User: The target is a carrier domain-containing protein from Sphingopyxis sp., possibly just one domain of it. Which site is in play for this 63-residue minibinder?

Target: MATLAPPAPIVKSFPMKKVLDALTHELLGVAQSEALVRGITLPTAPADAVKAAVPMDSLTVVDALCVLDAIVGFQLKESIVQMGGYNSVEAALQNMIPKIEKAWLRKQGAKK

Starting binder: ISEEQREEFFKIYNALKEAIKKGDRKRTRVVFNLIMFFFGKVDDEEIKEKVEEAIRDYKEFLN

Here is the predicted structure of the unmutated complex.
Amino acid sequence: MATLAPPAPIVKSFPMKKVLDALTHELLGVAQSEALVRGITLPTAPADAVKAAVPMDSLTVVDALCVLDAIVGFQLKESIVQMGGYNSVEAALQNMIPKIEKAWLRKQGAKK
Amino acid sequence: ISEEQREEFFKIYNALKEAIKKGDRKRTRVVFNLIMFFFGKVDDEEIKEKVEEAIRDYKEFLN
Repeated sequence: MATLAPPAPIVKSFPMKKVLDALTHELLGVAQSEALVRGITLPTAPADAVKAAVPMDSLTVVDALCVLDAIVGFQLKESIVQMGGYNSVEAALQNMIPKIEKAWLRKQGAKK
Repeated sequence: ISEEQREEFFKIYNALKEAIKKGDRKRTRVVFNLIMFFFGKVDDEEIKEKVEEAIRDYKEFLN
């Protein structure tokens, strides 16, 4: 038998792990810079650092969003970022991730 | 509109003017879109005026 199986079509699924990891990394960098300016000491463990109360404004967070374009394969809209920003990395992740997934799903074939 | 939202508006508005001054096309677009999304329908008369200025400034920047 020369062929074992037809090539499977490439089925895209939302790259949750890559998006979550990349956004967490960028937002922790933002939070560390903000904490330094404000005199806040962040926990060294990432799981604790994401929960720390560190205000991050919308301008700073929107820059972190831009690194995700390569991962999702299109330019994410700035409307994903909440007005007023967020008070922790965890709050930003909880708010932004569902919006990013929704935007990705619309791009995958929900367009008319 | 709260005092916090008002402070955020002027911070973002000033960021727009700085991005235009630097000629940073990507940042200018990002900041302008943020203004329009957050503050495009705000009832405050001063903010409405500044949003109209931002629209004019952005159109001029694109020319």

Expert: The site combines the target's helical residues Ser58, Leu59, Val62, Asp63, Cys66, Glu78 and Ser79 with its loop residues Asp57, Gln75 and Val81 through Gly84. All structures and binding effects here are computational predictions, not measurements. Each candidate is compared with the template, the best design so far. At first that is the starting binder, which has no reliable placement on the target.

User: Does the Leu34His + Phe37Tyr candidate hold onto the target as well as the starting binder?

Expert: No, it is predicted to hold on less well. Both edits add polarity to the binder's second helix, but neither design docks convincingly, so contacts cannot explain the decline.

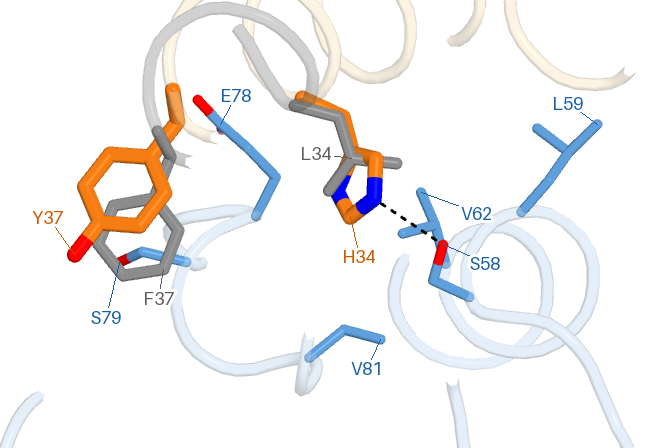
Leu34His + Phe37Tyr near target Val62, Glu78 and Ser79, with old side chains gray, new ones orange and target residues blue. Each close-up shows one of several predicted models, with close polar atoms joined by dashes; the text follows the consensus of the predictions, so the two can differ.

User: Is the Lys11Val candidate a stronger binder?

Expert: No, it is predicted to be weaker. The first helix trades a long, positive side chain for a short, branched one. The placement stays uncertain, as does the cause.

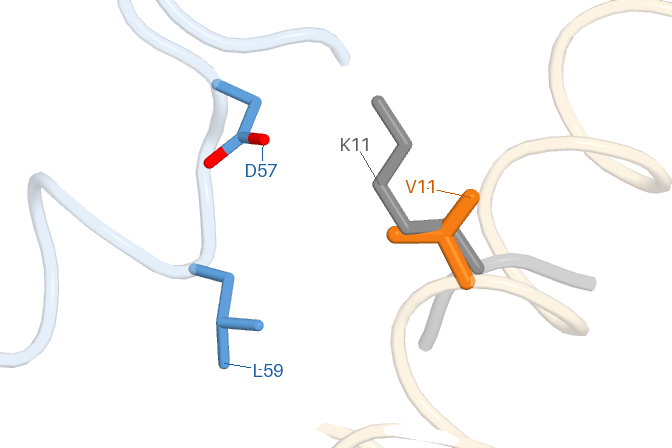
Lys11Val with target Asp57 and Leu59.

User: Does Arg27Lys + Phe37Ile bring about stronger binding?

Expert: No, computed binding roughly matches the template's. There is now a pose to read: binder Lys27 forms a salt bridge with target Asp63, and binder Ile37 rests against target Glu78 and Ser79. These contacts bring no clear gain, and the edits are dropped.

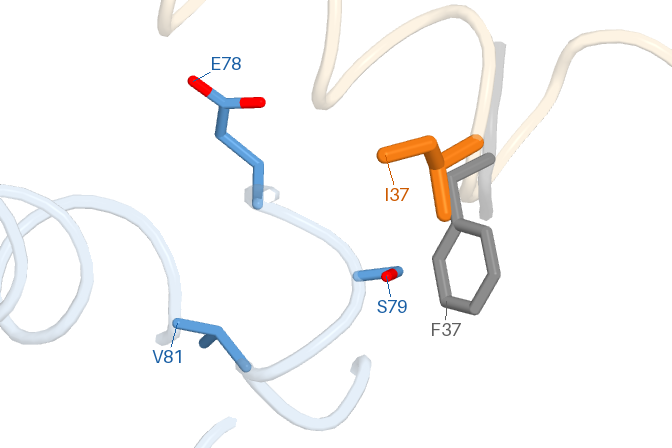
Phe37Ile with target Glu78, Ser79 and Val81.

User: Does Arg27Thr + Val31Pro give better affinity than the template has?

Expert: No, predicted affinity is poorer. Proline lacks the backbone hydrogen that helices rely on and may disturb the second helix, though there is no dependable pose, and the two edits are not separated.

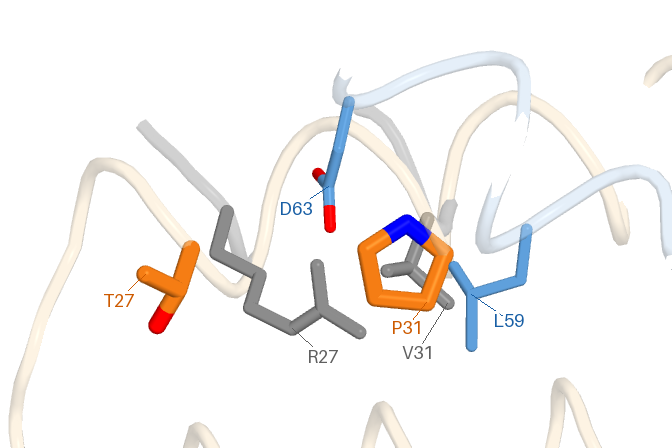
Arg27Thr + Val31Pro with target Leu59 and Asp63.

User: Would Phe37Ala + Phe38Tyr bind less well than the template?

Expert: No, it is predicted to bind far better, and it becomes the template. The binder now has a defined pose, with Ala37 on its second helix against target Ser79. Its Tyr38 lies against target Ser58, Gln82 and Met83 and hydrogen-bonds to the backbone of Val81, Gln82 and Met83. Tyrosine's hydroxyl offers this loop a polar partner that phenylalanine cannot, while alanine may let the helix approach more closely. Either edit, or both, could account for the gain.

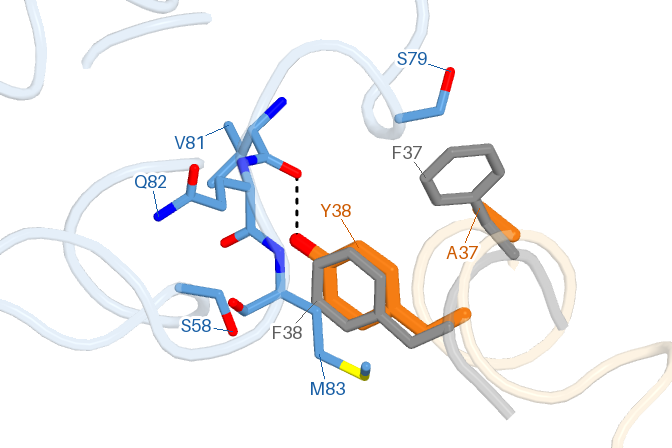
Phe37Ala + Phe38Tyr with target Ser58, Ser79, Val81, Gln82 and Met83.

User: True or false: with Glu8Lys, the binder no longer binds as well as this new template.

Expert: True, predicted binding is much weaker. Glu8, on the binder's first helix, hydrogen-bonds to target Ser58 in the template. Lysine cannot accept such a bond and reverses the charge, which may be why the candidate has no settled pose.

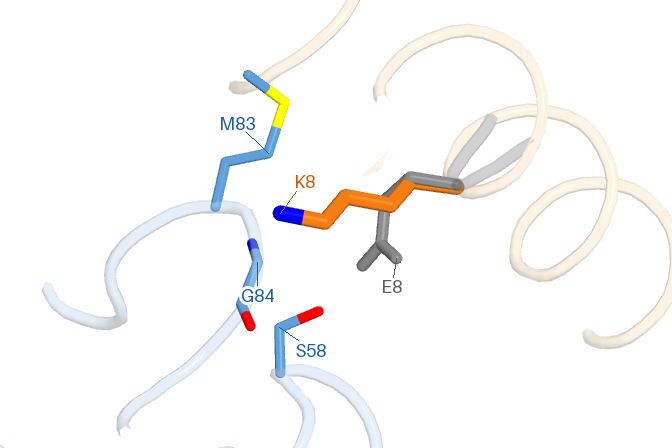
Glu8Lys laid onto the template's pose, with target Ser58, Met83 and Gly84.

User: Does Asn33Leu still hold onto the target as well as before?

Expert: No, its modelled hold is far poorer. Binder Asn33 touches target Glu78 and hydrogen-bonds to it. Leucine is similar in size but offers a carboxylate no hydrogen bond, a plausible reason the docking becomes uncertain.

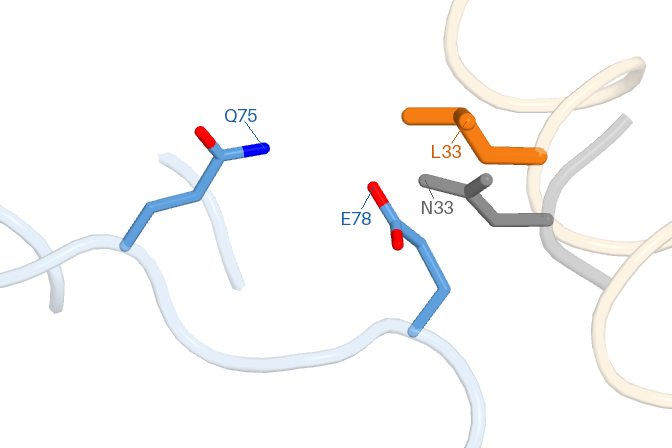
Asn33Leu with target Gln75 and Glu78.

User: Is Glu8Asp + Ala15Gln a stronger binder?

Expert: No, it is expected to be much weaker, with no reliable placement. At binder position 8, the shorter aspartate may fail to reach target Ser58. Glutamine may also crowd target Leu59, where binder Ala15 sits in the template. The two effects cannot be told apart.

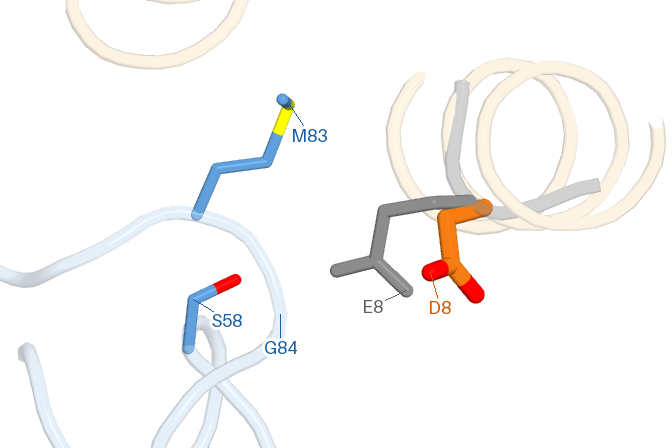
Glu8Asp laid onto the template's pose, with target Ser58 and Met83.

User: Does Arg27His + Leu34Asn bring about stronger binding?

Expert: No, computed binding weakens sharply. In the template, binder Arg27 forms a salt bridge with target Asp63 and a hydrogen bond to the backbone of target Leu59, while binder Leu34 leans on target Val62 and Glu78. Histidine is shorter than arginine and mostly neutral, and asparagine is polar, so either could contribute to the loss of a clear pose.

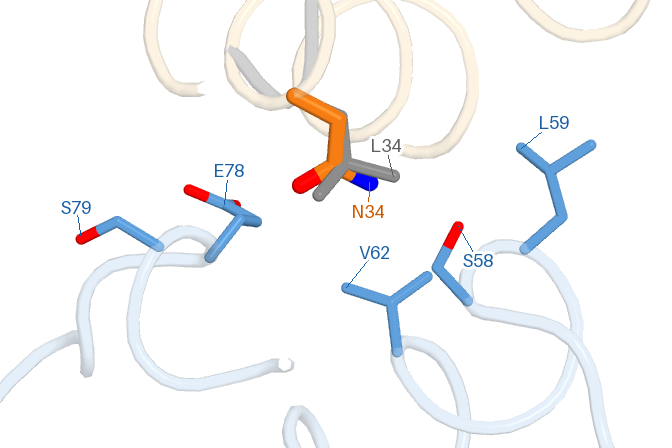
Leu34Asn laid onto the template's pose, with target Val62 and Glu78.

User: Does Tyr38Glu give the binder better affinity?

Expert: No, predicted affinity is far poorer, and the pose is unresolved. Glutamate has neither the ring that meets target Ser58, Gln82 and Met83 nor a hydroxyl to donate a hydrogen bond to the loop's backbone. Both losses probably matter.

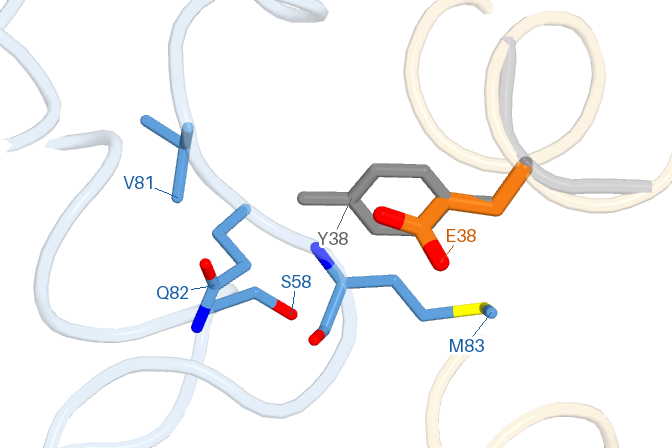
Tyr38Glu laid onto the template's pose, with target Val81, Gln82 and Met83.

User: Would Leu34His alone bind less well than the template?

Expert: Yes, far less well in the prediction, with no trustworthy docking. A polar ring replaces the leucine lying against target Val62 and Glu78. Together with the earlier paired edits at binder position 34, this suggests the spot needs a nonpolar side chain.

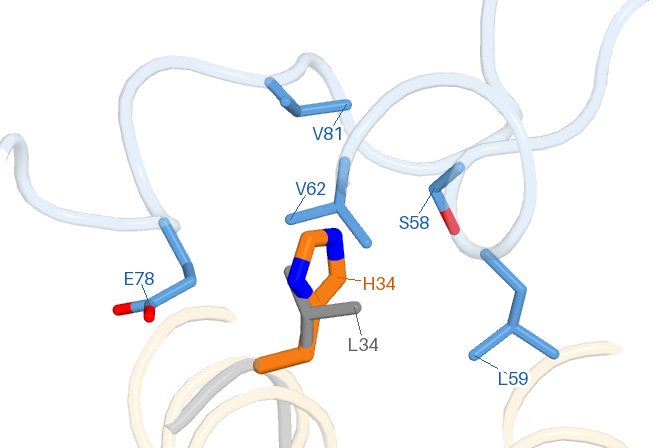
Leu34His laid onto the template's pose, with target Val62 and Glu78.

User: True or false: with Lys11Glu, binding falls short of the template's.

Expert: True, modelled binding falls a long way. Binder Lys11 pairs with target Asp57 in a salt bridge and lies along target Leu59. Glutamate would turn that attraction into repulsion, which likely explains why no clear pose remains.

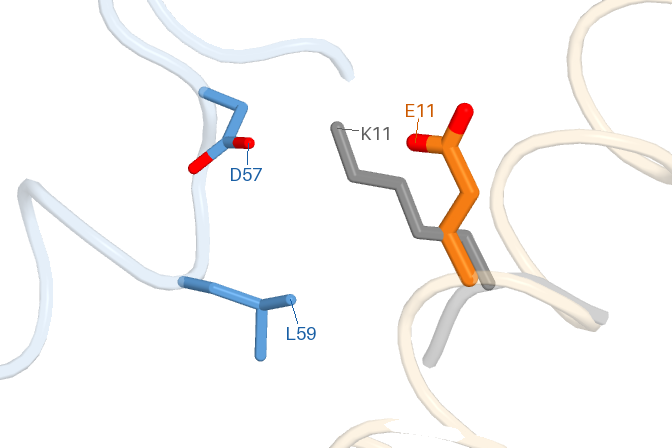
Lys11Glu with target Asp57 and Leu59.

User: Does Tyr38Gly hold on as well as the template?

Expert: No, it is predicted to hold much less well and cannot be placed with confidence. Glycine removes the whole side chain that engages the target's Val81 to Met83 loop, and it may also loosen the binder's helix.

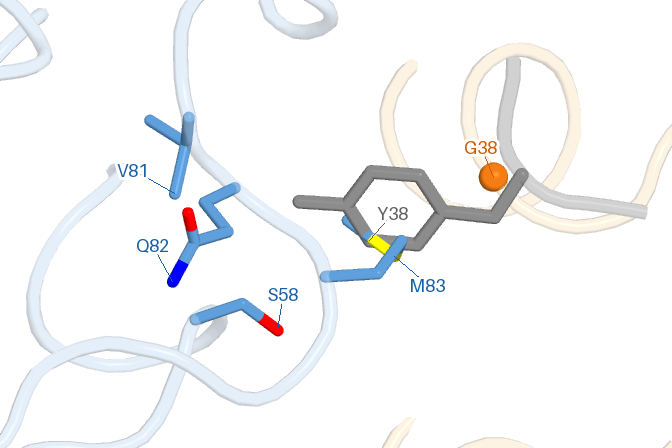
Tyr38Gly with target Ser58, Val81, Gln82 and Met83.

User: Is Gln5Leu + Val30Tyr a stronger binder?

Expert: No, it is computed to be far weaker, and its position is uncertain. In the template, binder Gln5 touches target Met83, and binder Val30 fits against target Val62 and Glu78. Tyrosine may be too bulky for that space, but Gln5Leu could share the blame.

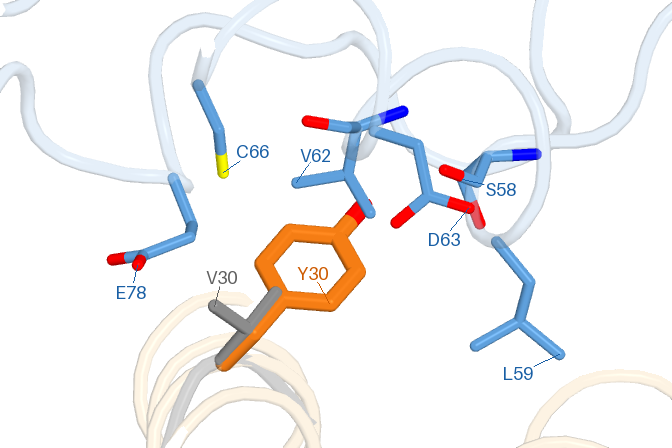
Val30Tyr laid onto the template's pose, with target Val62, Asp63 and Glu78.

User: Does Tyr38His + Phe39Trp bring about stronger binding?

Expert: No, predicted binding weakens, though a defined pose survives. Binder His38 still touches target Met83 and bonds to the backbone of Val81, but lacks tyrosine's other loop hydrogen bonds. Binder Trp39 meets Met83 as Phe39 does.

Elsewhere, binder Arg27 loses its hydrogen bond to target Leu59, and binder Val31 its contact there. Binder Leu34 trades target Glu78 for Ser58, and binder Val30 gains target Cys66. A reduced grip on the loop may be responsible, but neither edit is isolated.

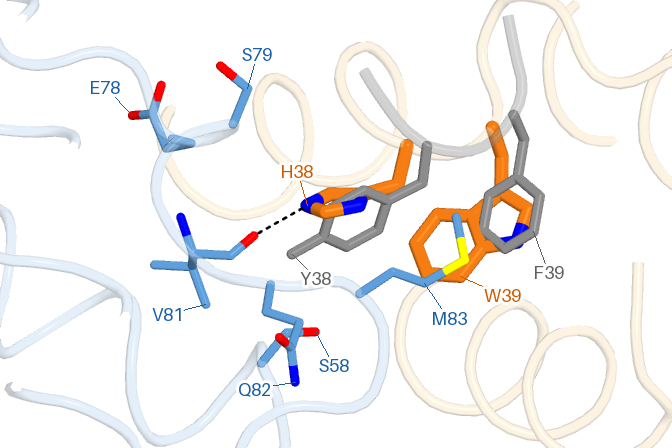
Tyr38His + Phe39Trp with target Val81, Gln82 and Met83.

User: Does Val30Glu give better affinity than the template has?

Expert: Yes, predicted affinity is better, and this becomes the template. Binder Glu30 keeps the contact with target Val62, loses the one with Glu78 and sits close to the target's like-charged Asp63, which would normally be unfavorable. However, binder Lys26, one helical turn away, gains a salt bridge to Asp63. That indirect benefit may outweigh the repulsion.

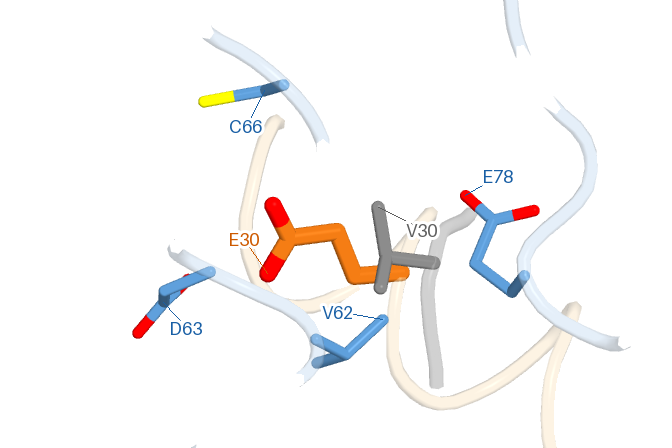
Val30Glu with target Val62, Asp63, Cys66 and Glu78.

User: Would Glu8Gln + Ala37Gly bind less well than that template?

Expert: No, it is expected to bind better, so both edits join the template. Binder Gln8 stays against target Met83 but lacks the hydrogen bond to Ser58, and binder Gly37 only grazes target Ser79. Binder Tyr38 now packs against Ser79 and no longer against target Gln82. The extra room may let the tyrosine settle differently, though the contacts do not clearly explain the gain. The Ser58 bond appears dispensable here, so its loss may not be the whole reason for the earlier declines involving position 8.

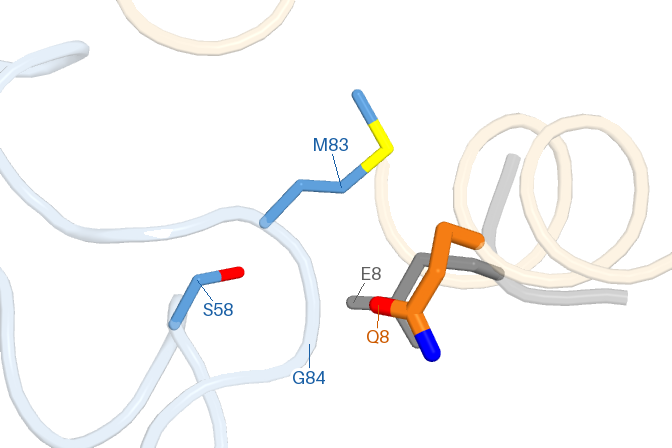
Glu8Gln with target Ser58, Met83 and Gly84.

User: True or false: with Glu30Phe, the binder no longer binds as well as the template.

Expert: True, it is predicted to bind far less well, with no dependable pose. Phenylalanine removes the like charge near target Asp63 but puts a rigid ring beside target Val62. As with the earlier tyrosine at binder position 30, aromatic bulk may not fit.

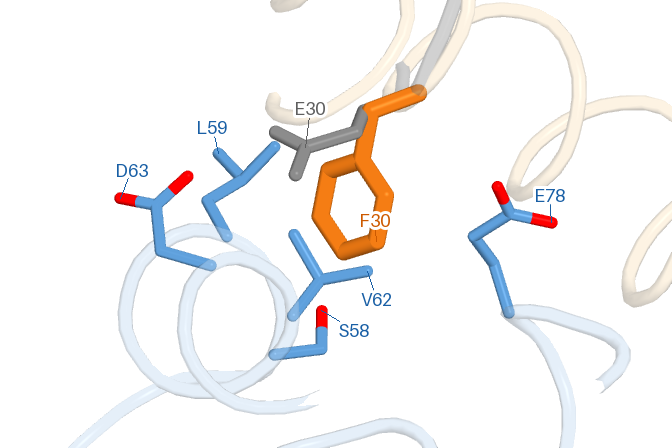
Glu30Phe laid onto the template's pose, with target Val62, Asp63 and Glu78.

User: Does Lys11Met still hold onto the target as well as before?

Expert: No, its computed hold is much weaker, and the docking is unsettled. Methionine could plausibly still cover target Leu59, but it cannot form the salt bridge with target Asp57. This points to lysine's positive charge as the important feature.

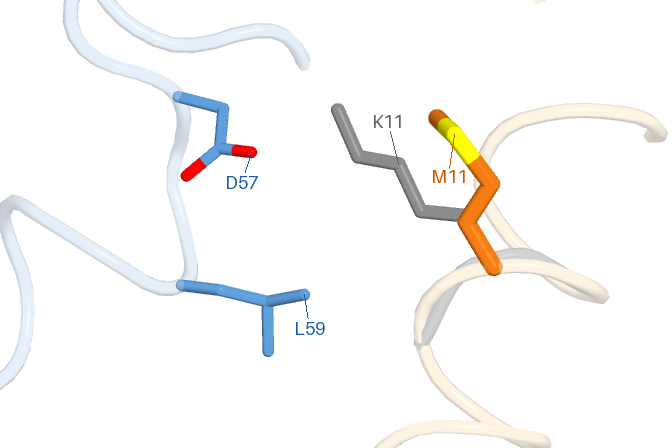
Lys11Met laid onto the template's pose, with target Asp57 and Leu59.

User: Which design is best overall?

Expert: The one carrying Glu8Gln + Val30Glu + Phe37Gly + Phe38Tyr relative to the start. It has a confidently modelled interface and is predicted to bind far better than the starting binder.

Final binder: ISEEQREQFFKIYNALKEAIKKGDRKRTREVFNLIMGYFGKVDDEEIKEKVEEAIRDYKEFLN

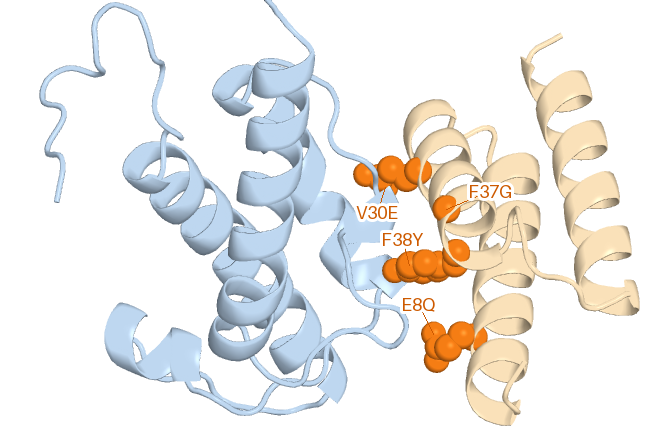
The whole final complex, with the target pale blue, the binder pale orange and side chains that differ from the start as orange spheres.

User: What does this target want from a binder?

Expert: The predictions favor tyrosine at binder position 38, bonding to the backbone of target Val81 and Met83, alongside a very small residue at 37. They also favor partners for the target's acids: binder Lys11 for Asp57, Asn33 for Glu78 and, less directly tested, Arg27 for Asp63.

Packing completes the modelled interface. Binder Leu34 and Glu30 cover target Val62, with glutamate preferred over valine at 30. Binder Ile12, Ala15 and Val31 surround target Leu59, while binder Gln5, Gln8 and Phe39 meet target Met83.

On the binder, the predictions argue against aromatic rings at 30, polar residues at 34, leucine at 33, lysine at 8, removing the positive charge at 11, and replacing Tyr38 with glutamate or glycine. Glutamine at 15, proline at 31 and histidine at 38 also look unfavorable, though each appears only in a paired edit.